# Reading a nanobody interface one change at a time

The target is the YCII-related domain-containing protein from *Aeromicrobium endophyticum*; the binder is a nanobody.

Target sequence: MSLFMVQYAYSVGGEERQYVRPKHAGYLASLEESGALVLSGPYADGMGAVFLYRAVDREACESLVRADPFWQGGFVDEWSVREFLVGFGLPDETDRVVVPEGFVFEYPET

Starting binder sequence: QVQLVESGGGLVQAGGSLRLSCAASGFTFSEAAAWWYRQAPGKEREWVAAISISGDDTWYADSVKGRFTISRDNAKNTVYLQMNSLKPEDTAVYYCNVRWQPPGGRQVEYWGQGTQVTVSA

Co-folded model of the target and the binder:
């Protein structure tokens, strides 16, 4: 299992998103209960959100993103997925990694 | 070439019904969310309804909830708007909109040309 940091930039027309928000919140609550979502929340400016997913790989993480009602409804203008290595503030010790000196991460382009 | 073509508009008396269709071509319709908007003369375009990529979820503006039903048929590349219990304030040009997220890119938005719905008192 790995952690993935996902970010959304929302499309223009955010009022429509409020009608979908209860379904979106319910989806995230189910993922939190199952352990697939570690944390999430909107940015304070209302223009995006962050999600920390637990998944076996990037493809599994992307499947969780695509099942999101906000994704399904067409509200996401741009998004990114980056594997995330917890150094501090660990919700679960199994997610903590020690990054070797000189190691360079390559991130997939979105 | 991407095309969205609306049809099914017309003149109807208050309390009547119409079914709008939006036929899509030139992109992977089954991977896009679909929306209906409307614009009355002298007013801003407003959202009416949306249907998810999967078709499992639908959403409606408060002004049309319970009267309008959005649906999709991916085999025909078509999204529908069934409009029942029509009121004069539903008079507008109705636009089909789709939102598609290509791999590795920004969301792309496509619009139809619109179809006129006129509801007489």

Every structure and every outcome below is a computational prediction; none comes from a laboratory assay.

## 1. I to F at position 53

Consider the change I to F at position 53, in the binder's CDR2, with residues numbered sequentially along each chain. The starting design is the first running best. Is binding to the target predicted to rise, fall, or hold?

Result: It is predicted to fall, by a plain margin. In the running best, I53 lies against the target's Q72 and bonds with it backbone to backbone. F53 keeps both of those contacts, but neighboring S54 loses its backbone H-bond to Q72. A new H-bond from binder R99 to target S11 does not make up the difference. The larger aromatic ring may disturb how this loop sits on Q72. I53 stays.

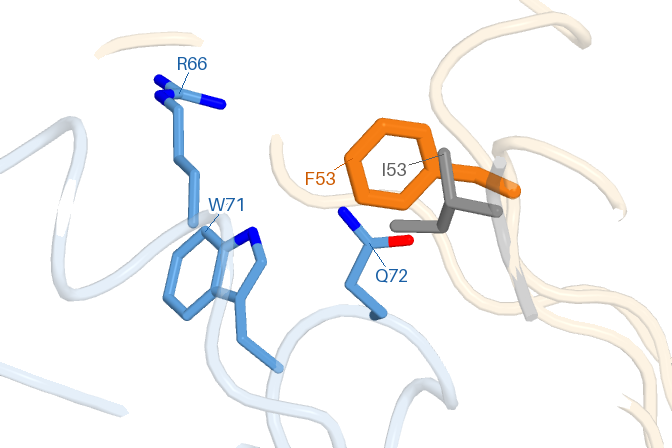
The I to F change at position 53, old side chain in gray and new one in orange, with target residues R66, W71 and Q72 in blue. The close-ups each come from a single predicted structure, whose polar contacts are dashed; the text counts only contacts that most of the models share.

## 2. A to I at position 33

Is it correct to say that the mutant with A to I at position 33, in CDR1, is predicted to outperform the running best?

Result: Incorrect; it is predicted to underperform by a large margin. A33 is a small side chain resting on the target's G73. With I33, the modelling no longer settles on a trustworthy placement of the binder, so there are no new contacts to interpret. A likely reason is size: isoleucine is much bulkier than alanine, and the surface here may have little room for it. A33 stays.

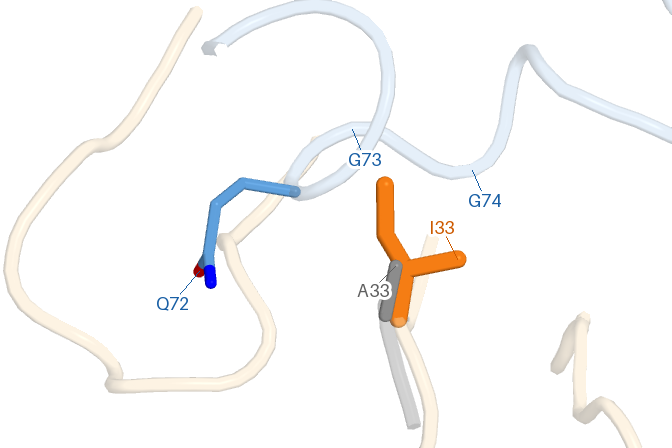
The A to I change at position 33, with target residues Q72, G73 and G74.

## 3. I to H at position 53

In what direction, if any, is the change I to H at position 53 predicted to move binding?

Result: Downward, and by a large margin. I53 offers a greasy side chain to target Q72 and bonds with it through the backbone. H53 leans on target W71 instead and makes an H-bond to Q72, but the paired backbone bond with Q72 disappears. S54 also loses its own backbone H-bond to that residue. The polar ring seems a poor trade for the backbone contacts lost around it. I53 remains in the running best.

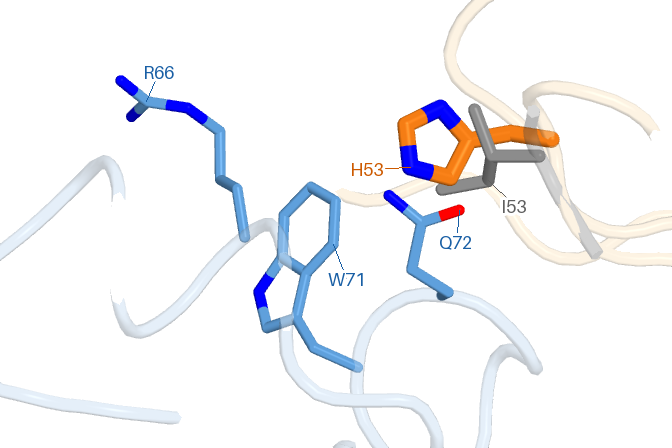
The I to H change at position 53, with target residues R66, W71 and Q72.

## 4. A to T at position 33

Consider the change A to T at position 33, back in CDR1. Is binding predicted to rise, fall, or hold?

Result: It is predicted to fall, by a plain margin. On paper T33 gains contacts: its side chain forms H-bonds to the backbone of target Q72 and G74, and it touches both G73 and G74. A33 has only its contact with G73. The extra bonds evidently do not pay for themselves in the prediction, perhaps because threonine is larger and more polar than the alanine it replaces. A33 stays.

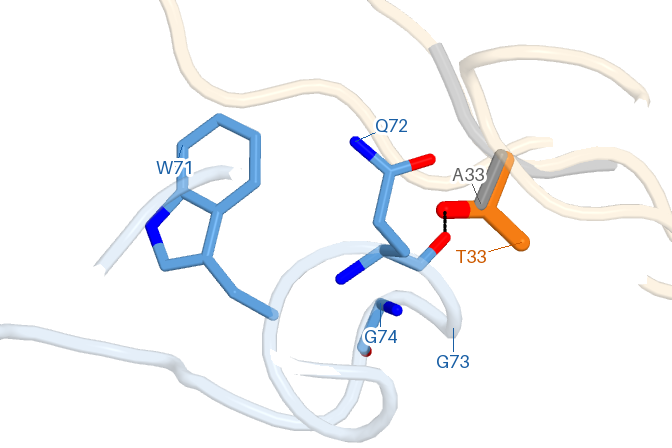
The A to T change at position 33, with target residues W71, Q72, G73 and G74.

## 5. G to A at position 105

Is it correct to say that the mutant with G to A at position 105, in CDR3, is predicted to outperform the running best?

Result: Incorrect; predicted performance is on par. G105 only grazes the target's D77, and A105 has no lasting contact with the target at all. Elsewhere, binder Y37 now rests against target E16. Adding a single methyl group where the side chain does little at the interface would be expected to matter little, and that fits the outcome. The running best keeps G105.

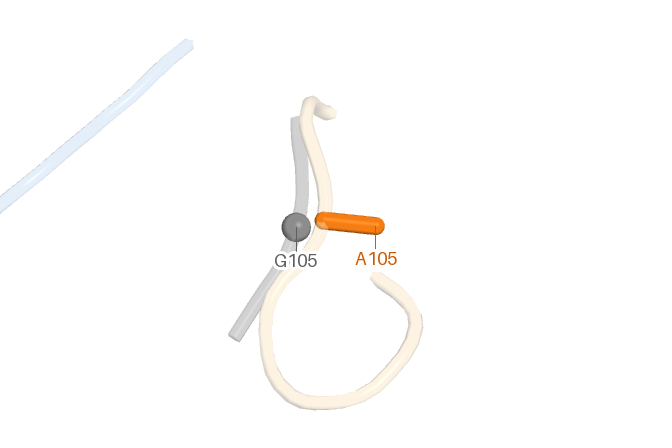
The G to A change at position 105, with no target residue close enough to be drawn.

## 6. A to G at position 33

In what direction, if any, is the change A to G at position 33 predicted to move binding?

Result: Downward, by a large margin. A33 sits against target G73; G33 has no side chain to put there and makes only slight contact with Q72. Binder R99 picks up a salt bridge with target E16, yet the prediction still drops sharply. Losing the methyl group's contact is a plausible cause, and glycine's added flexibility may contribute. A33 is kept.

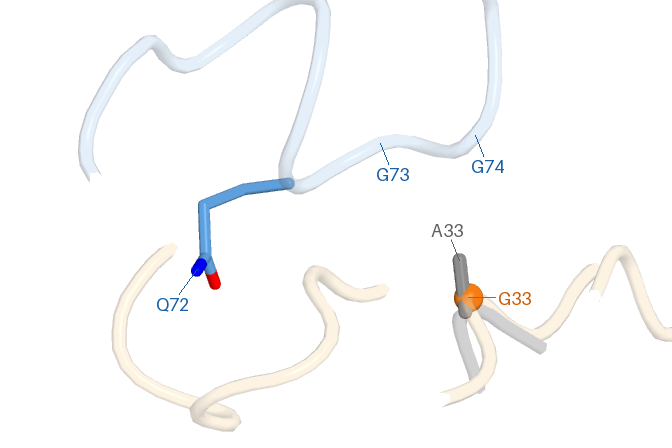
The A to G change at position 33, with target residues Q72, G73 and G74.

## 7. R to Y at position 99

Consider the change R to Y at position 99, near the start of CDR3. Is binding predicted to rise, fall, or hold?

Result: It is predicted to fall, by a large margin. R99's side chain makes an H-bond to the backbone of target G74 and also lies against that glycine. Y99 loses the bond and is left with a glancing contact. The disturbance spreads along the loop: Q101 comes away from target W71, and Q107 from V76. Tyrosine is aromatic and uncharged, and it seems unable to do arginine's job here. R99 stays.

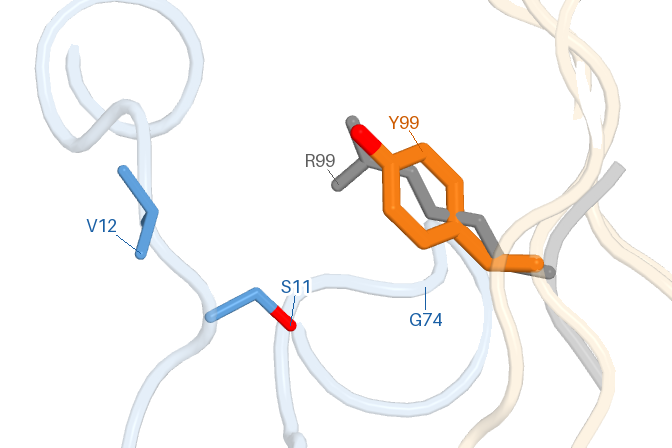
The R to Y change at position 99, with target residues S11, V12 and G74.

## 8. Q to Y at position 101

Is it correct to say that the mutant with Q to Y at position 101, in CDR3, is predicted to outperform the running best?

Result: Correct; it is predicted to outperform it by a plain margin. Q101 touches target W71, and its side chain makes an H-bond to the backbone of D77. Y101 covers more ground, lying against W71, V76 and W79, with its H-bond now going to the backbone of V76. Nearby, I53 reaches W71 and W59 reaches F75.

There are losses too: Y37's H-bond to E16, R106's salt bridge with D77 and Q107's H-bond to S11. An aromatic side chain probably suits this tryptophan-rich patch better than glutamine does. Y101 is carried forward in the new running best.

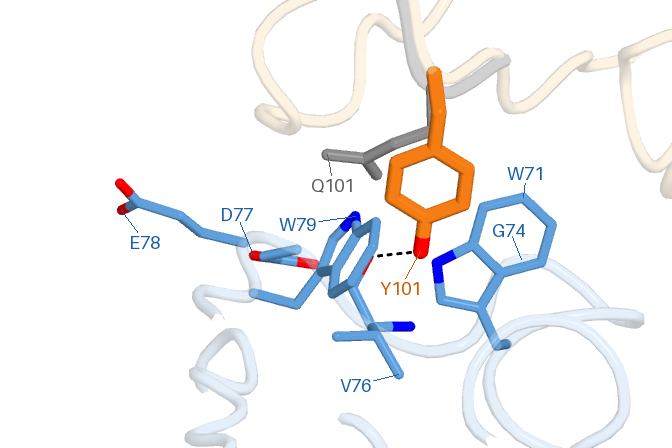
The Q to Y change at position 101, with target residues W71, G74, V76, D77, E78 and W79.

## 9. S to I at position 52

In what direction, if any, is the change S to I at position 52, in CDR2, predicted to move binding?

Result: Downward, by a large margin. S52 is a small polar residue against target Q72. I52 touches both Q72 and G73, so its own contact grows. The cost appears next door: binder W59 loses target G73 and F75 and shifts to Y19, while Y37 gains an H-bond to E16. The bulkier isoleucine may crowd W59 out of its place. S52 stays.

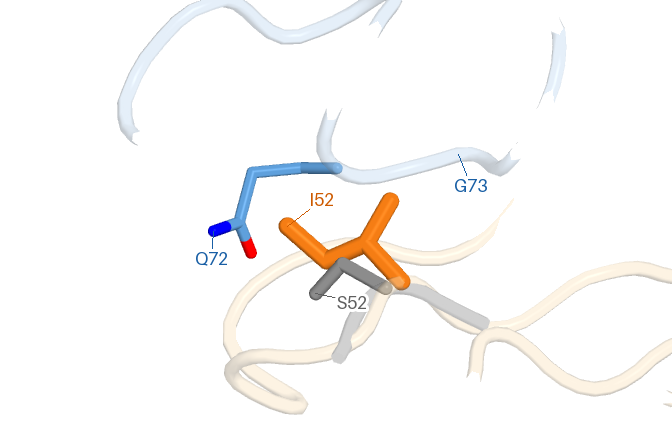
The S to I change at position 52, with target residues Q72 and G73.

## 10. P to G at position 103

Consider the change P to G at position 103, in the middle of CDR3. Is binding predicted to rise, fall, or hold?

Result: It is predicted to rise, by a plain margin. The contacts do not explain why. Neither P103 nor G103 has a lasting contact with the target, and the one recorded difference is a loss, as Y101 moves off V76. Glycine is more flexible than proline, so the loop may settle more easily into its bound shape, but that is only a guess. G103 joins Y101 in the running best.

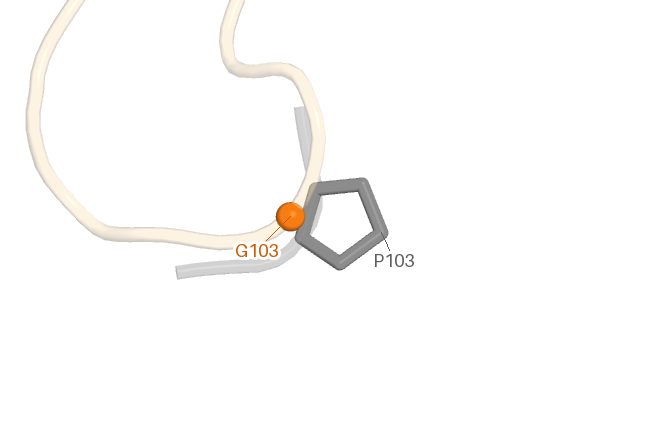
The P to G change at position 103, with no target residue close enough to be drawn.

## 11. I to R at position 53

Is it correct to say that the mutant with I to R at position 53 is predicted to outperform the running best?

Result: Incorrect; predicted performance is on par. I53 now lies against both W71 and Q72 of the target and keeps its paired backbone bond with Q72. R53 preserves all of this and adds a side-chain H-bond to the backbone of W71. The added bond brings no predicted gain, perhaps because a charged side chain gives up some of its contact with water to make it. The running best keeps I53.

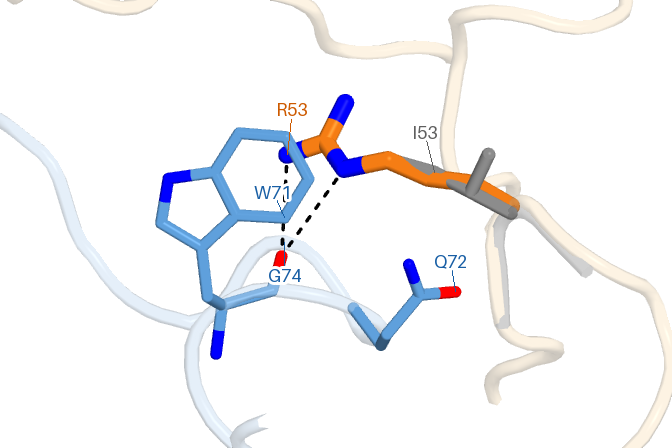
The I to R change at position 53, with target residues W71, Q72 and G74.

## 12. I to V at position 53

In what direction, if any, is the change I to V at position 53 predicted to move binding?

Result: No clear direction; it is predicted to stay about where it is. V53 keeps the paired backbone bond with target Q72, gains a further backbone H-bond to it and still lies against it. It no longer reaches W71, and binder Q107 loses its H-bond to the backbone of V76. Valine is only slightly smaller than isoleucine and just as greasy, which fits so small an effect. I53 stays.

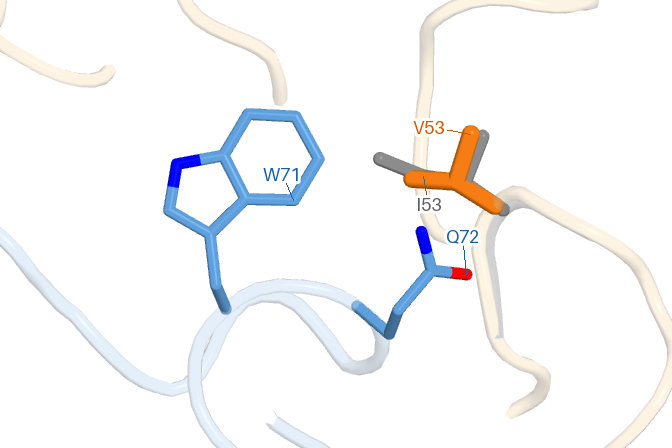
The I to V change at position 53, with target residues W71 and Q72.

## 13. I to Y at position 53

Consider the change I to Y at position 53. Is binding predicted to rise, fall, or hold?

Result: It is predicted to fall, by a plain margin. Y53 itself looks like a faithful replacement, touching W71 and Q72 and keeping the paired backbone bond with Q72. The damage is beside it, where S54 loses both its backbone and its side-chain H-bonds to Q72. As with phenylalanine and histidine here, an aromatic ring comes with a weakened S54 contact, so the ring may be what unsettles the loop. I53 stays.

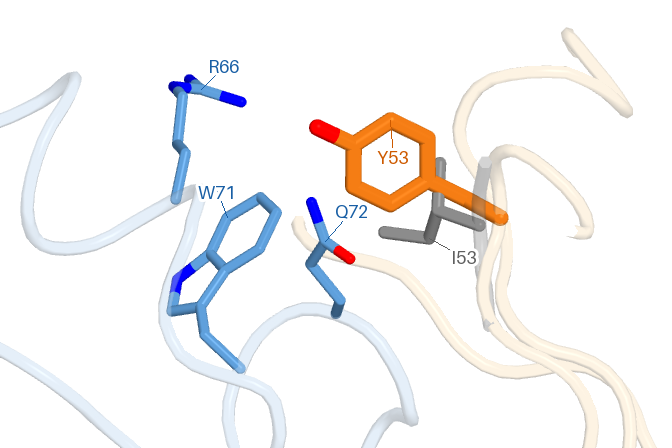
The I to Y change at position 53, with target residues R66, W71 and Q72.

## 14. W to F at position 35

Is it correct to say that the mutant with W to F at position 35, in CDR1, is predicted to outperform the running best?

Result: Incorrect; it is predicted to underperform by a plain margin. W35 lies against target E16 and F75, and its side chain makes an H-bond to the backbone of G73. F35 still covers F75 and touches G74, but it loses E16 and the H-bond. Y37 gains an H-bond to E16, while A50, R99 and R106 lose contacts with F75, G74 and E78. Phenylalanine is aromatic but smaller, and its side chain cannot form that H-bond. W35 stays.

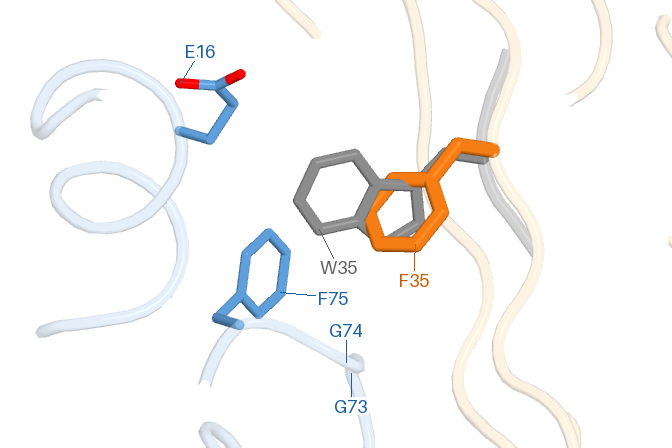
The W to F change at position 35, with target residues E16, G73, G74 and F75.

## 15. W to R at position 35

In what direction, if any, is the change W to R at position 35 predicted to move binding?

Result: Downward, by a plain margin. R35 does form side-chain H-bonds to the backbone of G73 and G74, but it gives up W35's contacts with E16 and F75. Around it, Y37 bonds to E16, R99 forms a salt bridge with D77 and Y101 touches V76, while Q107 loses its H-bonds to the backbone of G74 and V76. Hydrogen bonding alone does not seem to replace the broad aromatic surface. W35 stays.

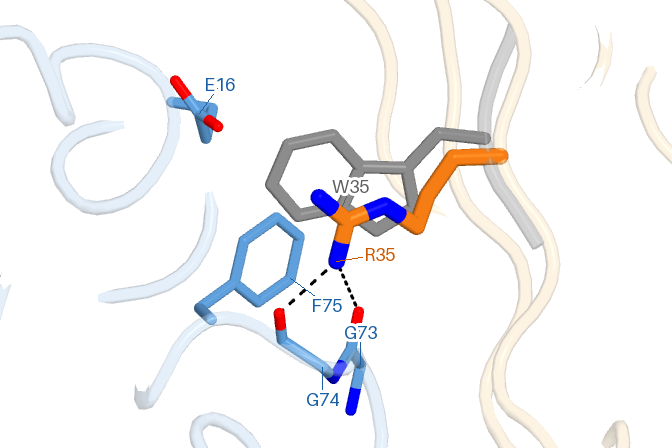
The W to R change at position 35, with target residues E16, G73, G74 and F75.

## 16. R to N at position 99

Consider the change R to N at position 99. Is binding predicted to rise, fall, or hold?

Result: It is predicted to fall, by a plain margin. R99's H-bond to the backbone of target G74 is gone, and N99 makes only slight contact with that residue. Asparagine is polar and can form H-bonds, but it is shorter than arginine and carries no charge, so it may simply not reach. R99 stays.

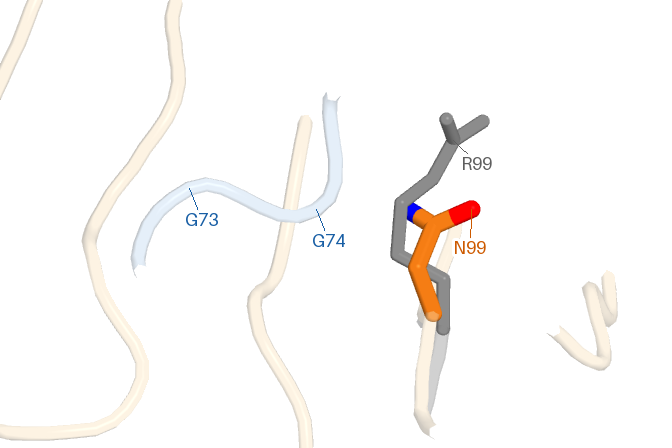
The R to N change at position 99, with target residues G73 and G74.

## 17. G to T at position 104

Is it correct to say that the mutant with G to T at position 104, in CDR3, is predicted to outperform the running best?

Result: Incorrect; predicted performance is on par. G104 merely grazes target W79, whereas T104 lies against W79 and S80. Y101 regains V76, and G103 gains a backbone H-bond to W79. Despite these additions the prediction barely moves, and the contacts do not say why. The running best keeps G104.

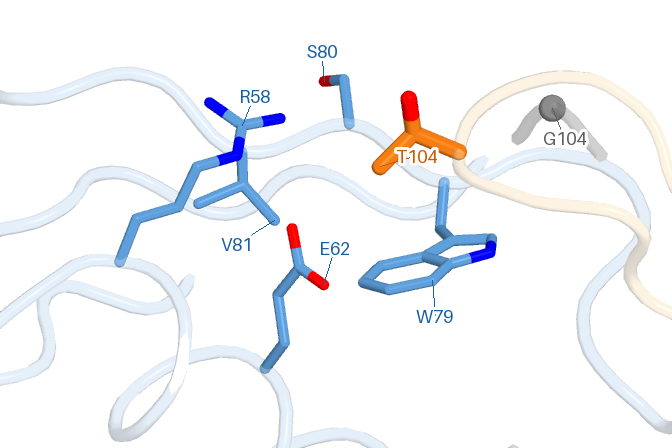
The G to T change at position 104, with target residues R58, E62, W79, S80 and V81.

## 18. W to I at position 35

In what direction, if any, is the change W to I at position 35 predicted to move binding?

Result: Downward, by a large margin. I35 has only a faint contact with G73, in place of W35's contacts with E16 and F75 and its H-bond to the backbone of G73. A50 also leaves F75, and D62 leaves Y19. R99 gains a salt bridge with E16, which does not rescue the prediction. Isoleucine is greasy, but it has neither tryptophan's size nor its ability to form an H-bond. W35 stays.

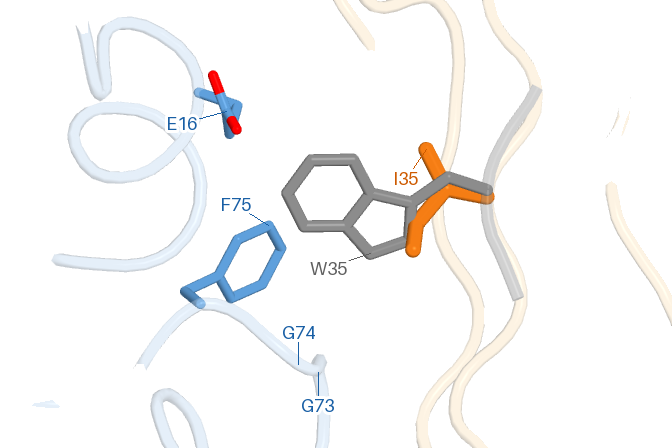
The W to I change at position 35, with target residues E16, G73, G74 and F75.

## The overall best design

The overall best is the running best that carries two changes, Q to Y at position 101 and P to G at position 103. It is predicted to bind far better than the starting design.

Final binder sequence: QVQLVESGGGLVQAGGSLRLSCAASGFTFSEAAAWWYRQAPGKEREWVAAISISGDDTWYADSVKGRFTISRDNAKNTVYLQMNSLKPEDTAVYYCNVRWYPGGGRQVEYWGQGTQVTVSA

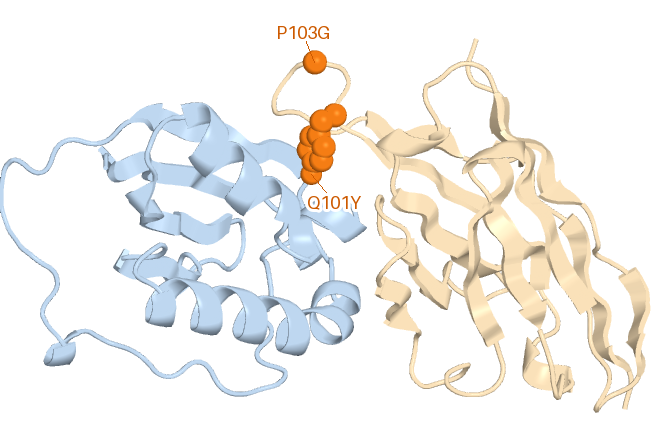
The whole final complex, with the target in pale blue, the binder in pale orange and the side chains that differ from the start shown as orange spheres.

## What this target wants from a binder

The predictions favor a binder that follows the target's stretch from W71 to W79 closely while also holding the helix residues E16, Y19, V20 and K23.

At position 35, they favor tryptophan, which combines a large aromatic surface over E16 and F75 with an H-bond to the backbone of G73. Phenylalanine, arginine and isoleucine each keep only part of that, and all are predicted to be worse.

At position 33, beside G73, they favor alanine. Glycine, threonine and isoleucine all lose, so both removing the methyl group and enlarging the side chain are best avoided. Serine at position 52 also looks worth keeping small, though only isoleucine is tried there.

At position 53, isoleucine, valine and arginine are predicted to be about equal, while phenylalanine, tyrosine and histidine are worse. Avoid aromatic rings here, and protect the backbone bonding to Q72.

At position 99, they favor arginine, with its H-bond to the backbone of G74; tyrosine and asparagine both lose it. At position 101, tyrosine is favored over glutamine, in keeping with the aromatic surroundings of W71 and W79.

At position 103, glycine is favored over proline for reasons the contacts leave open. Neighboring positions 104 and 105 tolerate the one small change tried at each.

Other contacts in the final model are never tested by a change: D57's salt bridge with K23, W47 against E16 and Y19, W59 against V20, G73 and F75, and Q107's bonds to G74, V76 and D77. Keeping them is a sensible default, not a demonstrated need.

A broader caution is that gaining a contact does not guarantee a better prediction. Threonine at 33, isoleucine at 52 and arginine at 53 all add contacts of their own, and none is predicted to improve binding.